Side-chain swaps in a nanobody designed against a bacterial DUF2442 protein

The surface that the binder covers on this bacterial DUF2442 domain-containing protein is built from short helices, the neighbouring strands and loops, and the C-terminal tail. It mixes nonpolar side chains with charged ones, many of them acidic.

Target sequence: MFYPIAVKALPSYKLHIEYSDGVIGKLDVSHLVGKGVFAFWNDYHNFEKVYISHNRAIAWSDEIDICPDAAYMEITGKTPHEVFPTLRKELVHA

Starting nanobody (VHH): EVQLVESGGGLVQPGGSLRLSCTASGMTSGIFPMGWYRQAPGNQRELAATITIFGRTDYADSVKGRFTISRDKNTVYLQMNSLKPEDTAVYYCHLFRIGRSVGPAEYWGQGTQVTVSS

Folding the sequences together gives this model.
């Protein structure tokens, strides 16, 4: 199982992220800026305070985080099936 | 319970356009990866288009330049232009629900038929 072990804010709303499996990459989160809870990032000092939480989330607070699995898939380009080989594939209908 | 509600399918002539939409409901919060898959008779379900929570899009080679995926939170759209008979398929909305408190899961809509025929 992979998880983030280090994160650092870079200029232009990018993150440098390192994972337990040796994956390292940059993530561009500029599409989220100003949207919902990410209005918090409008002050760039707030964006710079990113950390890895006790729950191994990429976080700015208990209420503001991004999913580390989504970030991993973005950085690596892998499909969810490549990342989660035991993913259950059930069709769900209303 | 998460539900995916699709609309916009139908019958169209070659060269025509359709716009599919899908809204995810029954979730507490969050933005999730979403996409459109399609299945023609006798074929396996295949990716048509995806969009990440970060706005990055990916398309099957067969639809690049003709299809455009977009999103507004947990509503996803597929603009299909220059439609061809080979685009005839059932189009399924797809969502990956991921998070640290919940194991990863995928959800599928019931599908909407797109038929391209003269």
């Amino acid at each position: 199982m992979f998880y983030p072990i280090a994160v650092k804010a870079l200029p232009s709303y990018k993150l440098h992220i390192e994972y337990s499996d040796g994956v390292i990459g940059k993530l561009d989160v500029s599409h989220l800026v100003g949207k919902g809870v990410f209005a918090f990032w409008n002050d760039y000092h707030n964006f710079e305070k990113v950390y890895i939480s006790h729950n191994r989330a990429i976080a700015w607070s208990d209420e503001i985080d991004i999913c580390p699995d989504a970030a991993y898939m973005e950085i690596t380009g892998k499909t969810p099936h490549e990342v989660f080989p035991t993913l259950r594939k059930e069709l769900v209908h209303a | 319970e998460v539900q995916l509600v699709e609309s916009g399918g139908g019958l169209v002539q070659p060269g025509g356009s359709l716009r599919l939409s899908c809204t995810a409901s029954g979730m507490t919060s969050g933005i999730f990866p979403m996409g459109w898959y399609r299945q023609a008779p006798g074929n396996q379900r295949e990716l048509a288009a995806t969009i990440t929570i970060f706005g990055r899009t990916d398309y099957a080679d067969s639809v690049k330049g003709r299809f455009t995926i977009s999103r507004d939170k947990n509503t996803v759209y597929l603009q299909m232009n220059s439609l061809k008979p080979e685009d005839t398929a059932v189009y399924y909305c797809h969502l990956f629900r991921i998070g640290r408190s919940v194991g990863p899961a995928e959800y599928w809509g019931q599908g909407t038929q797109v038929t391209v025929s003269s």

All structures were computed, and each effect was judged from the predicted interface, with no laboratory measurement. Each trial was built on and compared with the best design so far, called the reference. Numbering is sequential along each chain and follows no antibody scheme. The starting design, which the model could not place confidently on the target, was the first reference.

1. In the binder's CDR3, Ile98 was changed to Leu and Ser101 to Arg. Neither original residue had contacts that could be assigned. The variant scored below the reference. Its placement was also uncertain, so no contact explained the decline.

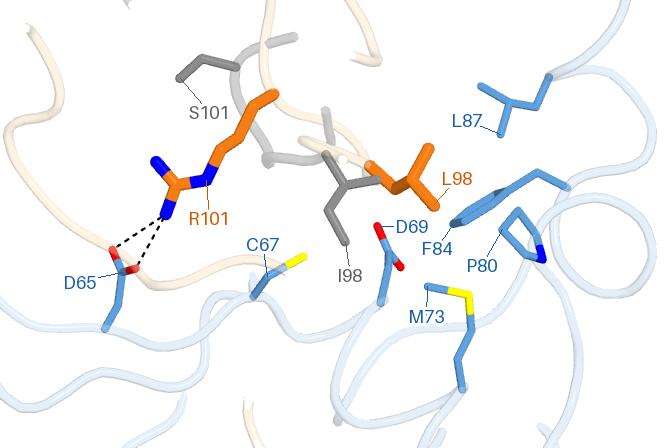
Binder Ile98 to Leu and Ser101 to Arg, with target Asp65, Cys67 and Phe84 among the residues drawn (old side chains gray, new ones orange, target blue). Each close-up shows one of several predicted models, with close polar atoms joined by dashes; some don't hold up in repeat predictions, and the text doesn't count them.

2. Binder Ile98 to Leu was next paired with Pro104 to Gly, another CDR3 position with no known partner. Predicted binding was weaker, and the pose remained unresolved. Glycine in place of proline may have loosened the loop, although the leucine, common to both trials, could equally have been responsible.

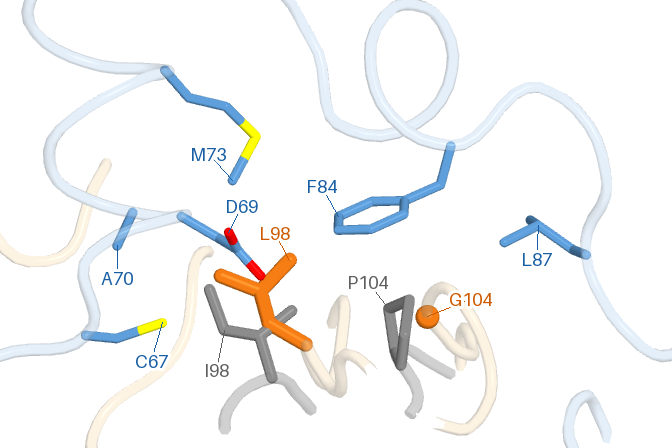
Binder Ile98 to Leu and Pro104 to Gly, shown with target Cys67, Met73 and Phe84.

3. Two binder residues without assignable contacts were swapped, Arg56 to Ser in CDR2 and Gly103 to Arg in CDR3. The modelled interface improved, and this variant became the reference. A defined pose emerged, in which Ser56 hydrogen-bonded to target Glu74 while Arg103 had no consistent partner. A compact hydroxyl side chain may have fitted beside the carboxylate better than a long arginine, but the two swaps were not separated.

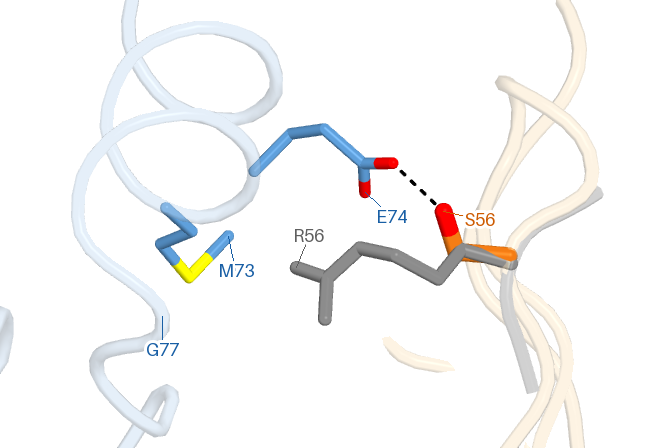
Binder Arg56 to Ser, shown with target Met73, Glu74 and Gly77.

4. Binder Ile98 to Ala was combined with Ser101 to Arg. The isoleucine had rested against target Cys67, Asp69, Ala70 and Phe84, whereas the serine had no lasting contact. The design was predicted to bind more weakly and could no longer be placed reliably. Alanine was probably too short to cover that largely nonpolar patch, though the arginine may have contributed.

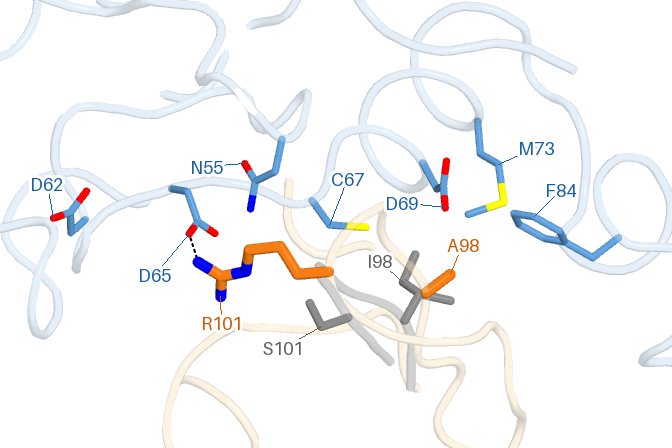
Binder Ile98 to Ala and Ser101 to Arg, shown with target Asn55, Cys67, Asp69 and Phe84.

5. The binder received Ser56 to Asn and Arg100 to Leu. Ser56 had hydrogen-bonded to target Glu74, while Arg100, in CDR3, had formed a salt bridge with target Asp65, hydrogen-bonded to Asn55 and lain against Asn55 and Ala57. The modelled interface deteriorated, leaving no dependable pose. Leucine can supply neither charge nor side-chain hydrogen bonds, which made it the likelier cause.

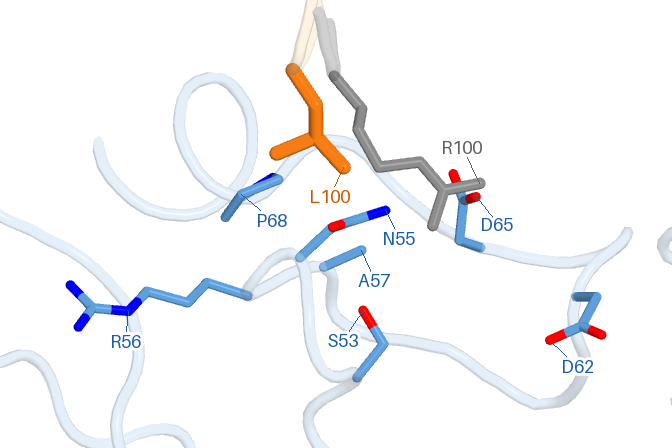
Binder Arg100 to Leu, shown with target Asn55, Ala57, Asp62 and Asp65.

6. Binder Phe54 to Trp, in CDR2, accompanied Arg100 to His. The phenylalanine had nestled among target Leu27, Val29, Leu32, Ile66, Ala70, Ala71 and Glu74, and the arginine had paired with target Asp65. Predicted binding was far weaker, and the placement became uncertain. Tryptophan may have been too bulky for the hydrophobic pocket, while histidine, shorter and mostly neutral, would be a poor substitute in a salt bridge.

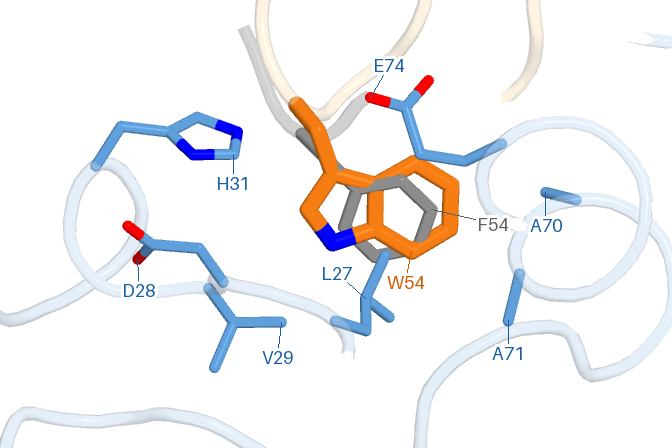
Binder Phe54 to Trp, shown with target Leu27, Val29, Ala70 and Glu74.

7. Binder Phe54 to Trp was then tried with Thr52 to Asp, also in CDR2. Beside the pocket occupied by Phe54, the threonine had touched and hydrogen-bonded to target Glu74. The pair was predicted to be severely damaging. No reliable pose remained, plausibly because aspartate put a negative charge next to the glutamate, because the larger ring crowded the pocket, or both.

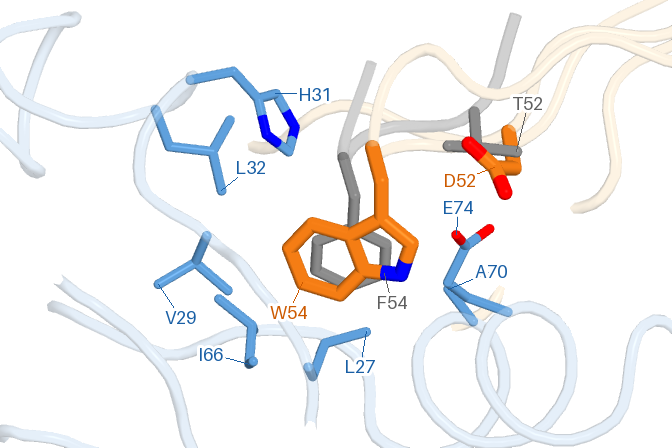
Binder Thr52 to Asp and Phe54 to Trp, shown with target Val29, Leu32 and Glu74.

8. The same binder positions were changed differently, Thr52 to Lys and Phe54 to Met, again replacing a partner of target Glu74 and the ring in the pocket. This variant scored far below the reference and had no settled pose. Lysine complemented the glutamate in charge but may have been too long for a site that suited threonine. Its effect could not be separated from that of the methionine.

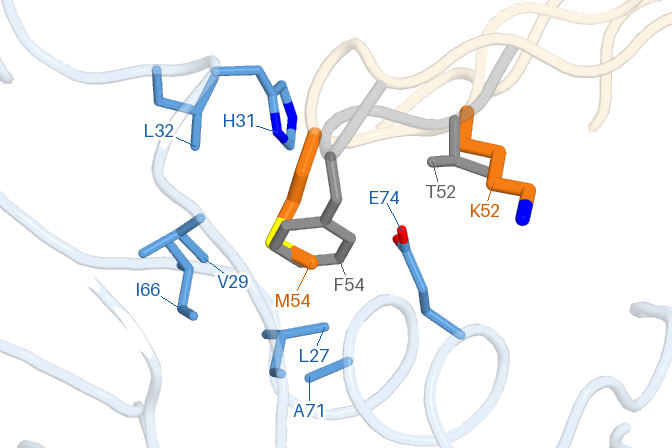
Binder Thr52 to Lys and Phe54 to Met, shown with target Leu27, Ile66 and Glu74.

9. Binder Phe54 to Leu was combined with Pro104 to Lys. The phenylalanine had occupied the pocket around target Val29, and the proline had leaned on target Phe84. The modelled interface deteriorated sharply, and the binder's position was again unresolved. Leucine may have underfilled the pocket, and lysine would have traded a rigid nonpolar ring for a flexible, charged chain.

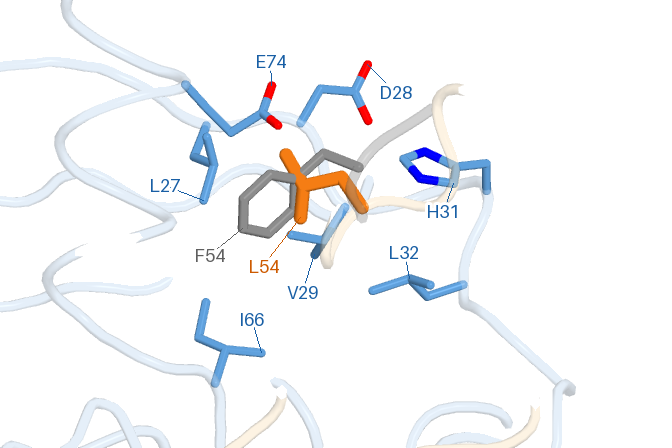
Binder Phe54 to Leu, shown with target Leu27, Val29, Leu32 and Ile66.

10. Binder Phe32 to Tyr, in CDR1, was made together with Ser101 to Arg. Neither original residue had touched the target consistently. Predicted binding was stronger, and both swaps entered the reference. Tyr32 still had no steady partner, Arg101 only grazed target Asn55, and binder Ile98 lost contact with target Cys67 and Ala70, so the contacts did not explain the gain. The result did suggest that the Ile98 swaps, more than Arg101, lay behind the declines in trials 1 and 4.

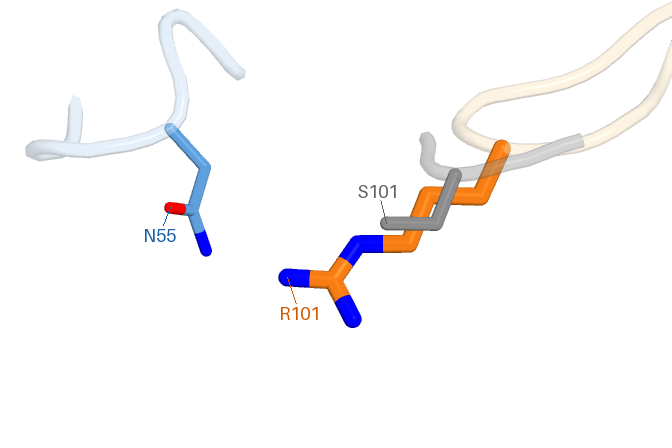
Binder Ser101 to Arg, shown with target Asn55.

11. Binder Pro33, a CDR1 residue with no stable target contact, was changed to Leu. The design was predicted to bind much more tightly and became the reference. Leu33 itself merely brushed target Pro80. Its neighbour Tyr32, however, now lay against target Ala70 and Met73 and hydrogen-bonded to the backbone of Glu74, while binder Phe54 lost contact with target Ala71. The benefit was therefore probably indirect: removing proline's backbone constraint may have let the tyrosine settle onto the helix.

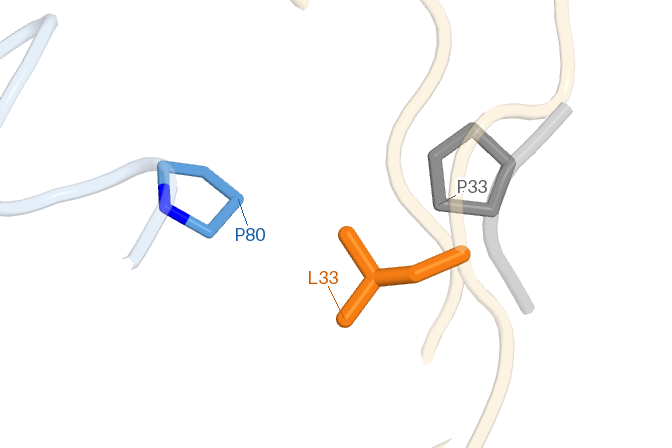
Binder Pro33 to Leu, shown with target Pro80.

12. Binder Ser56 to Asn was paired with Ala105 to Val in CDR3. The serine had hydrogen-bonded to target Glu74, and the alanine had skimmed target Leu87, Arg88 and Glu90. The swaps were predicted to be tolerated, without gain, and the reference stood. Asn56 made only slight contact with Glu74, as did Val105 with Leu87. The serine's hydrogen bond thus seemed dispensable in this background, which lent some support to Arg100 to Leu as the cause in trial 5.

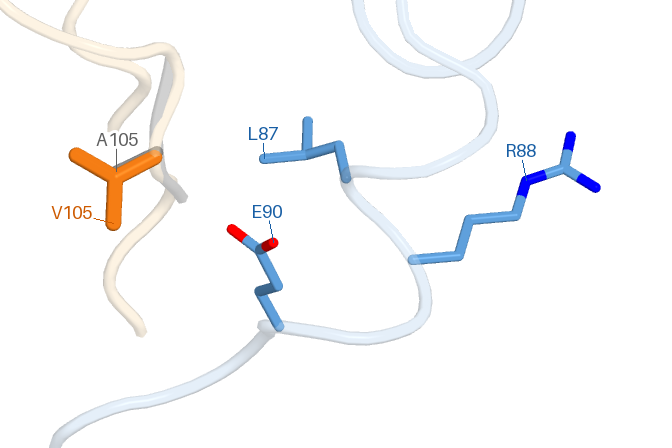
Binder Ala105 to Val, shown with target Leu87, Arg88 and Glu90.

13. Binder Thr57, in CDR2 and without a regular target partner, was changed to Ile. Predicted binding was essentially unchanged, so the swap was not kept. Ile57 also stayed clear of the target, yet the pose shifted: binder Glu106 moved from target Leu87 to Leu91, and binder Ile53 left target Leu32. These rearrangements apparently had little net effect.

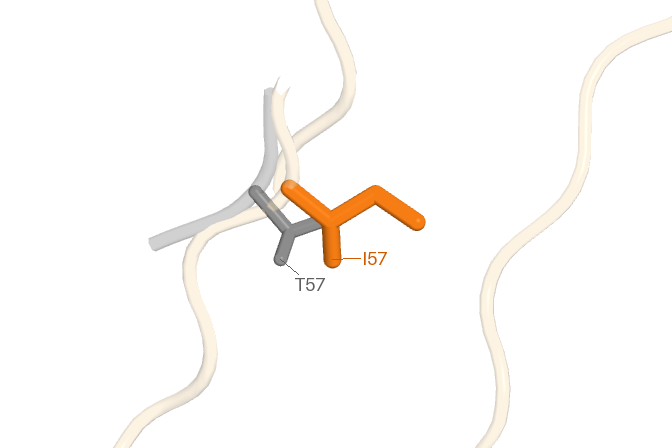
Binder Thr57 to Ile, with no target residue near enough to be drawn.

14. Binder Phe54 to Met was tested alone. In the reference, the ring contacted target Leu27, Val29, Leu32, Ala70 and Glu74. The variant was predicted to bind more weakly. Met54 kept Leu27 and Glu74 and reached His31, but lost Val29, Leu32 and Ala70. Binder Ile53 also parted from target Leu32, while binder Arg100 gained packing against target Asp65. A slender, flexible chain seemingly filled the pocket less well than a flat ring, consistent with trial 8.

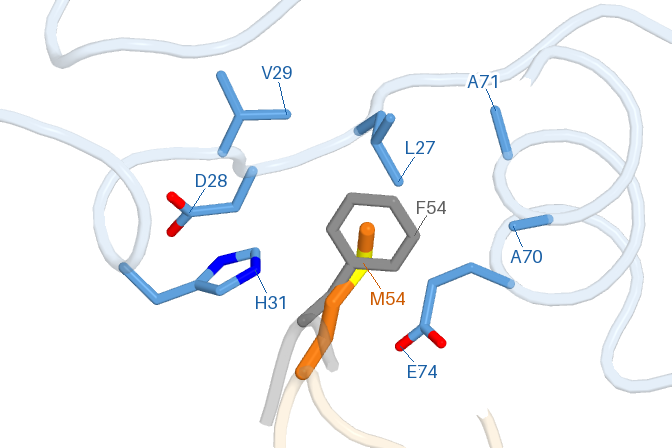
Binder Phe54 to Met, shown with target Leu27, Val29, His31 and Ala70.

15. Binder Arg103, which had no persistent target contact, was changed to Asn. The variant scored level with the reference and was not adopted. Asn103 likewise found no partner, suggesting that a positive charge was not needed here.

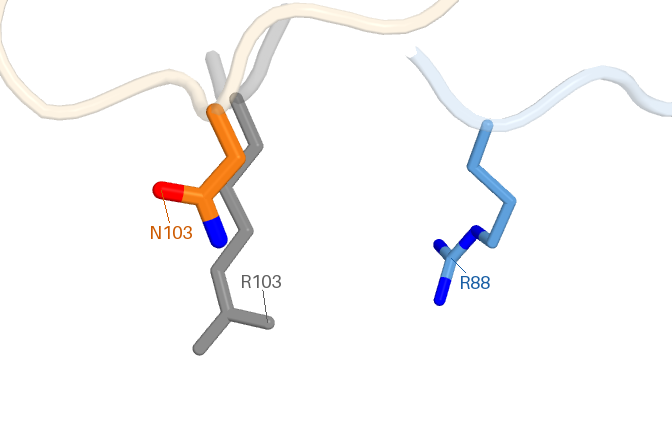
Binder Arg103 to Asn, shown with target Arg88.

16. In the binder's CDR3, Arg97 to Pro was combined with Val102 to Ile. Neither original side chain had engaged the target steadily. The pair was predicted to be neutral, leaving the reference in place. The replacements also made no steady contact, which probably explained the indifference.

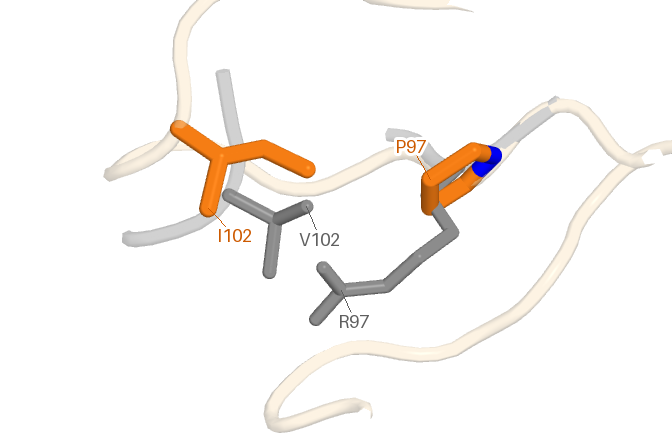
Binder Arg97 to Pro and Val102 to Ile, with no target residue within drawing range.

The best design overall came from trial 11 and carried Phe32 to Tyr, Pro33 to Leu, Arg56 to Ser, Ser101 to Arg and Gly103 to Arg. It scored far above the start, although its predicted interface was only moderately confident.

Final sequence: EVQLVESGGGLVQPGGSLRLSCTASGMTSGIYLMGWYRQAPGNQRELAATITIFGSTDYADSVKGRFTISRDKNTVYLQMNSLKPEDTAVYYCHLFRIGRRVRPAEYWGQGTQVTVSS

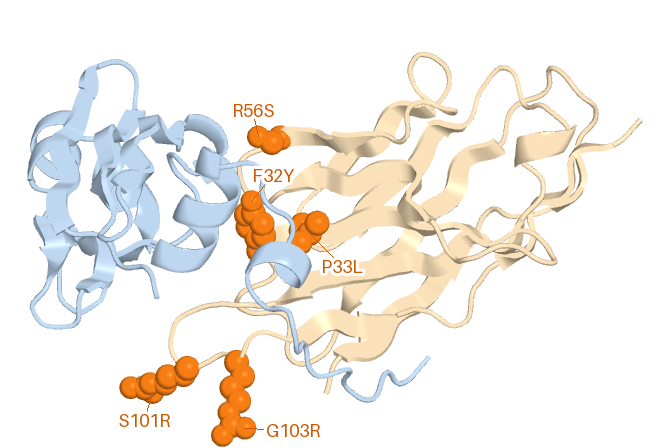
The whole final complex, with the target pale blue, the binder pale orange and the side chains that differ from the start as orange spheres.

The predictions favored phenylalanine at binder position 54, in the pocket formed by target Leu27, Val29, Leu32 and Ala70. They also favored neutral hydrogen-bonding side chains around target Glu74, supplied by binder Tyr32, Thr52 and Ser56, with leucine following the tyrosine. In CDR3, the preferred design set Ile98 against target Cys67, Asp69 and Phe84 and Pro104 against Phe84, while Arg100 formed a salt bridge with target Asp65 and a hydrogen bond to the backbone of Asp62.

Other contacts were never varied, so their importance was untested. Binder Ile53 touched target Leu32, and binder Phe96 covered target Met73, Pro80, Phe84 and Leu87. Binder Glu106 hydrogen-bonded to target His81 and, backbone to backbone, to Glu90, while binder Tyr107 and framework Leu4 met target Val92.

Binder positions 57, 97, 102, 103 and 105 tolerated the swaps tried. The predictions argued most directly against methionine at 54 and proline at 33. On the less certain evidence of paired swaps, they also disfavored tryptophan or leucine at 54, a charge at 52, and the replacements tried for Ile98, Arg100 and Pro104.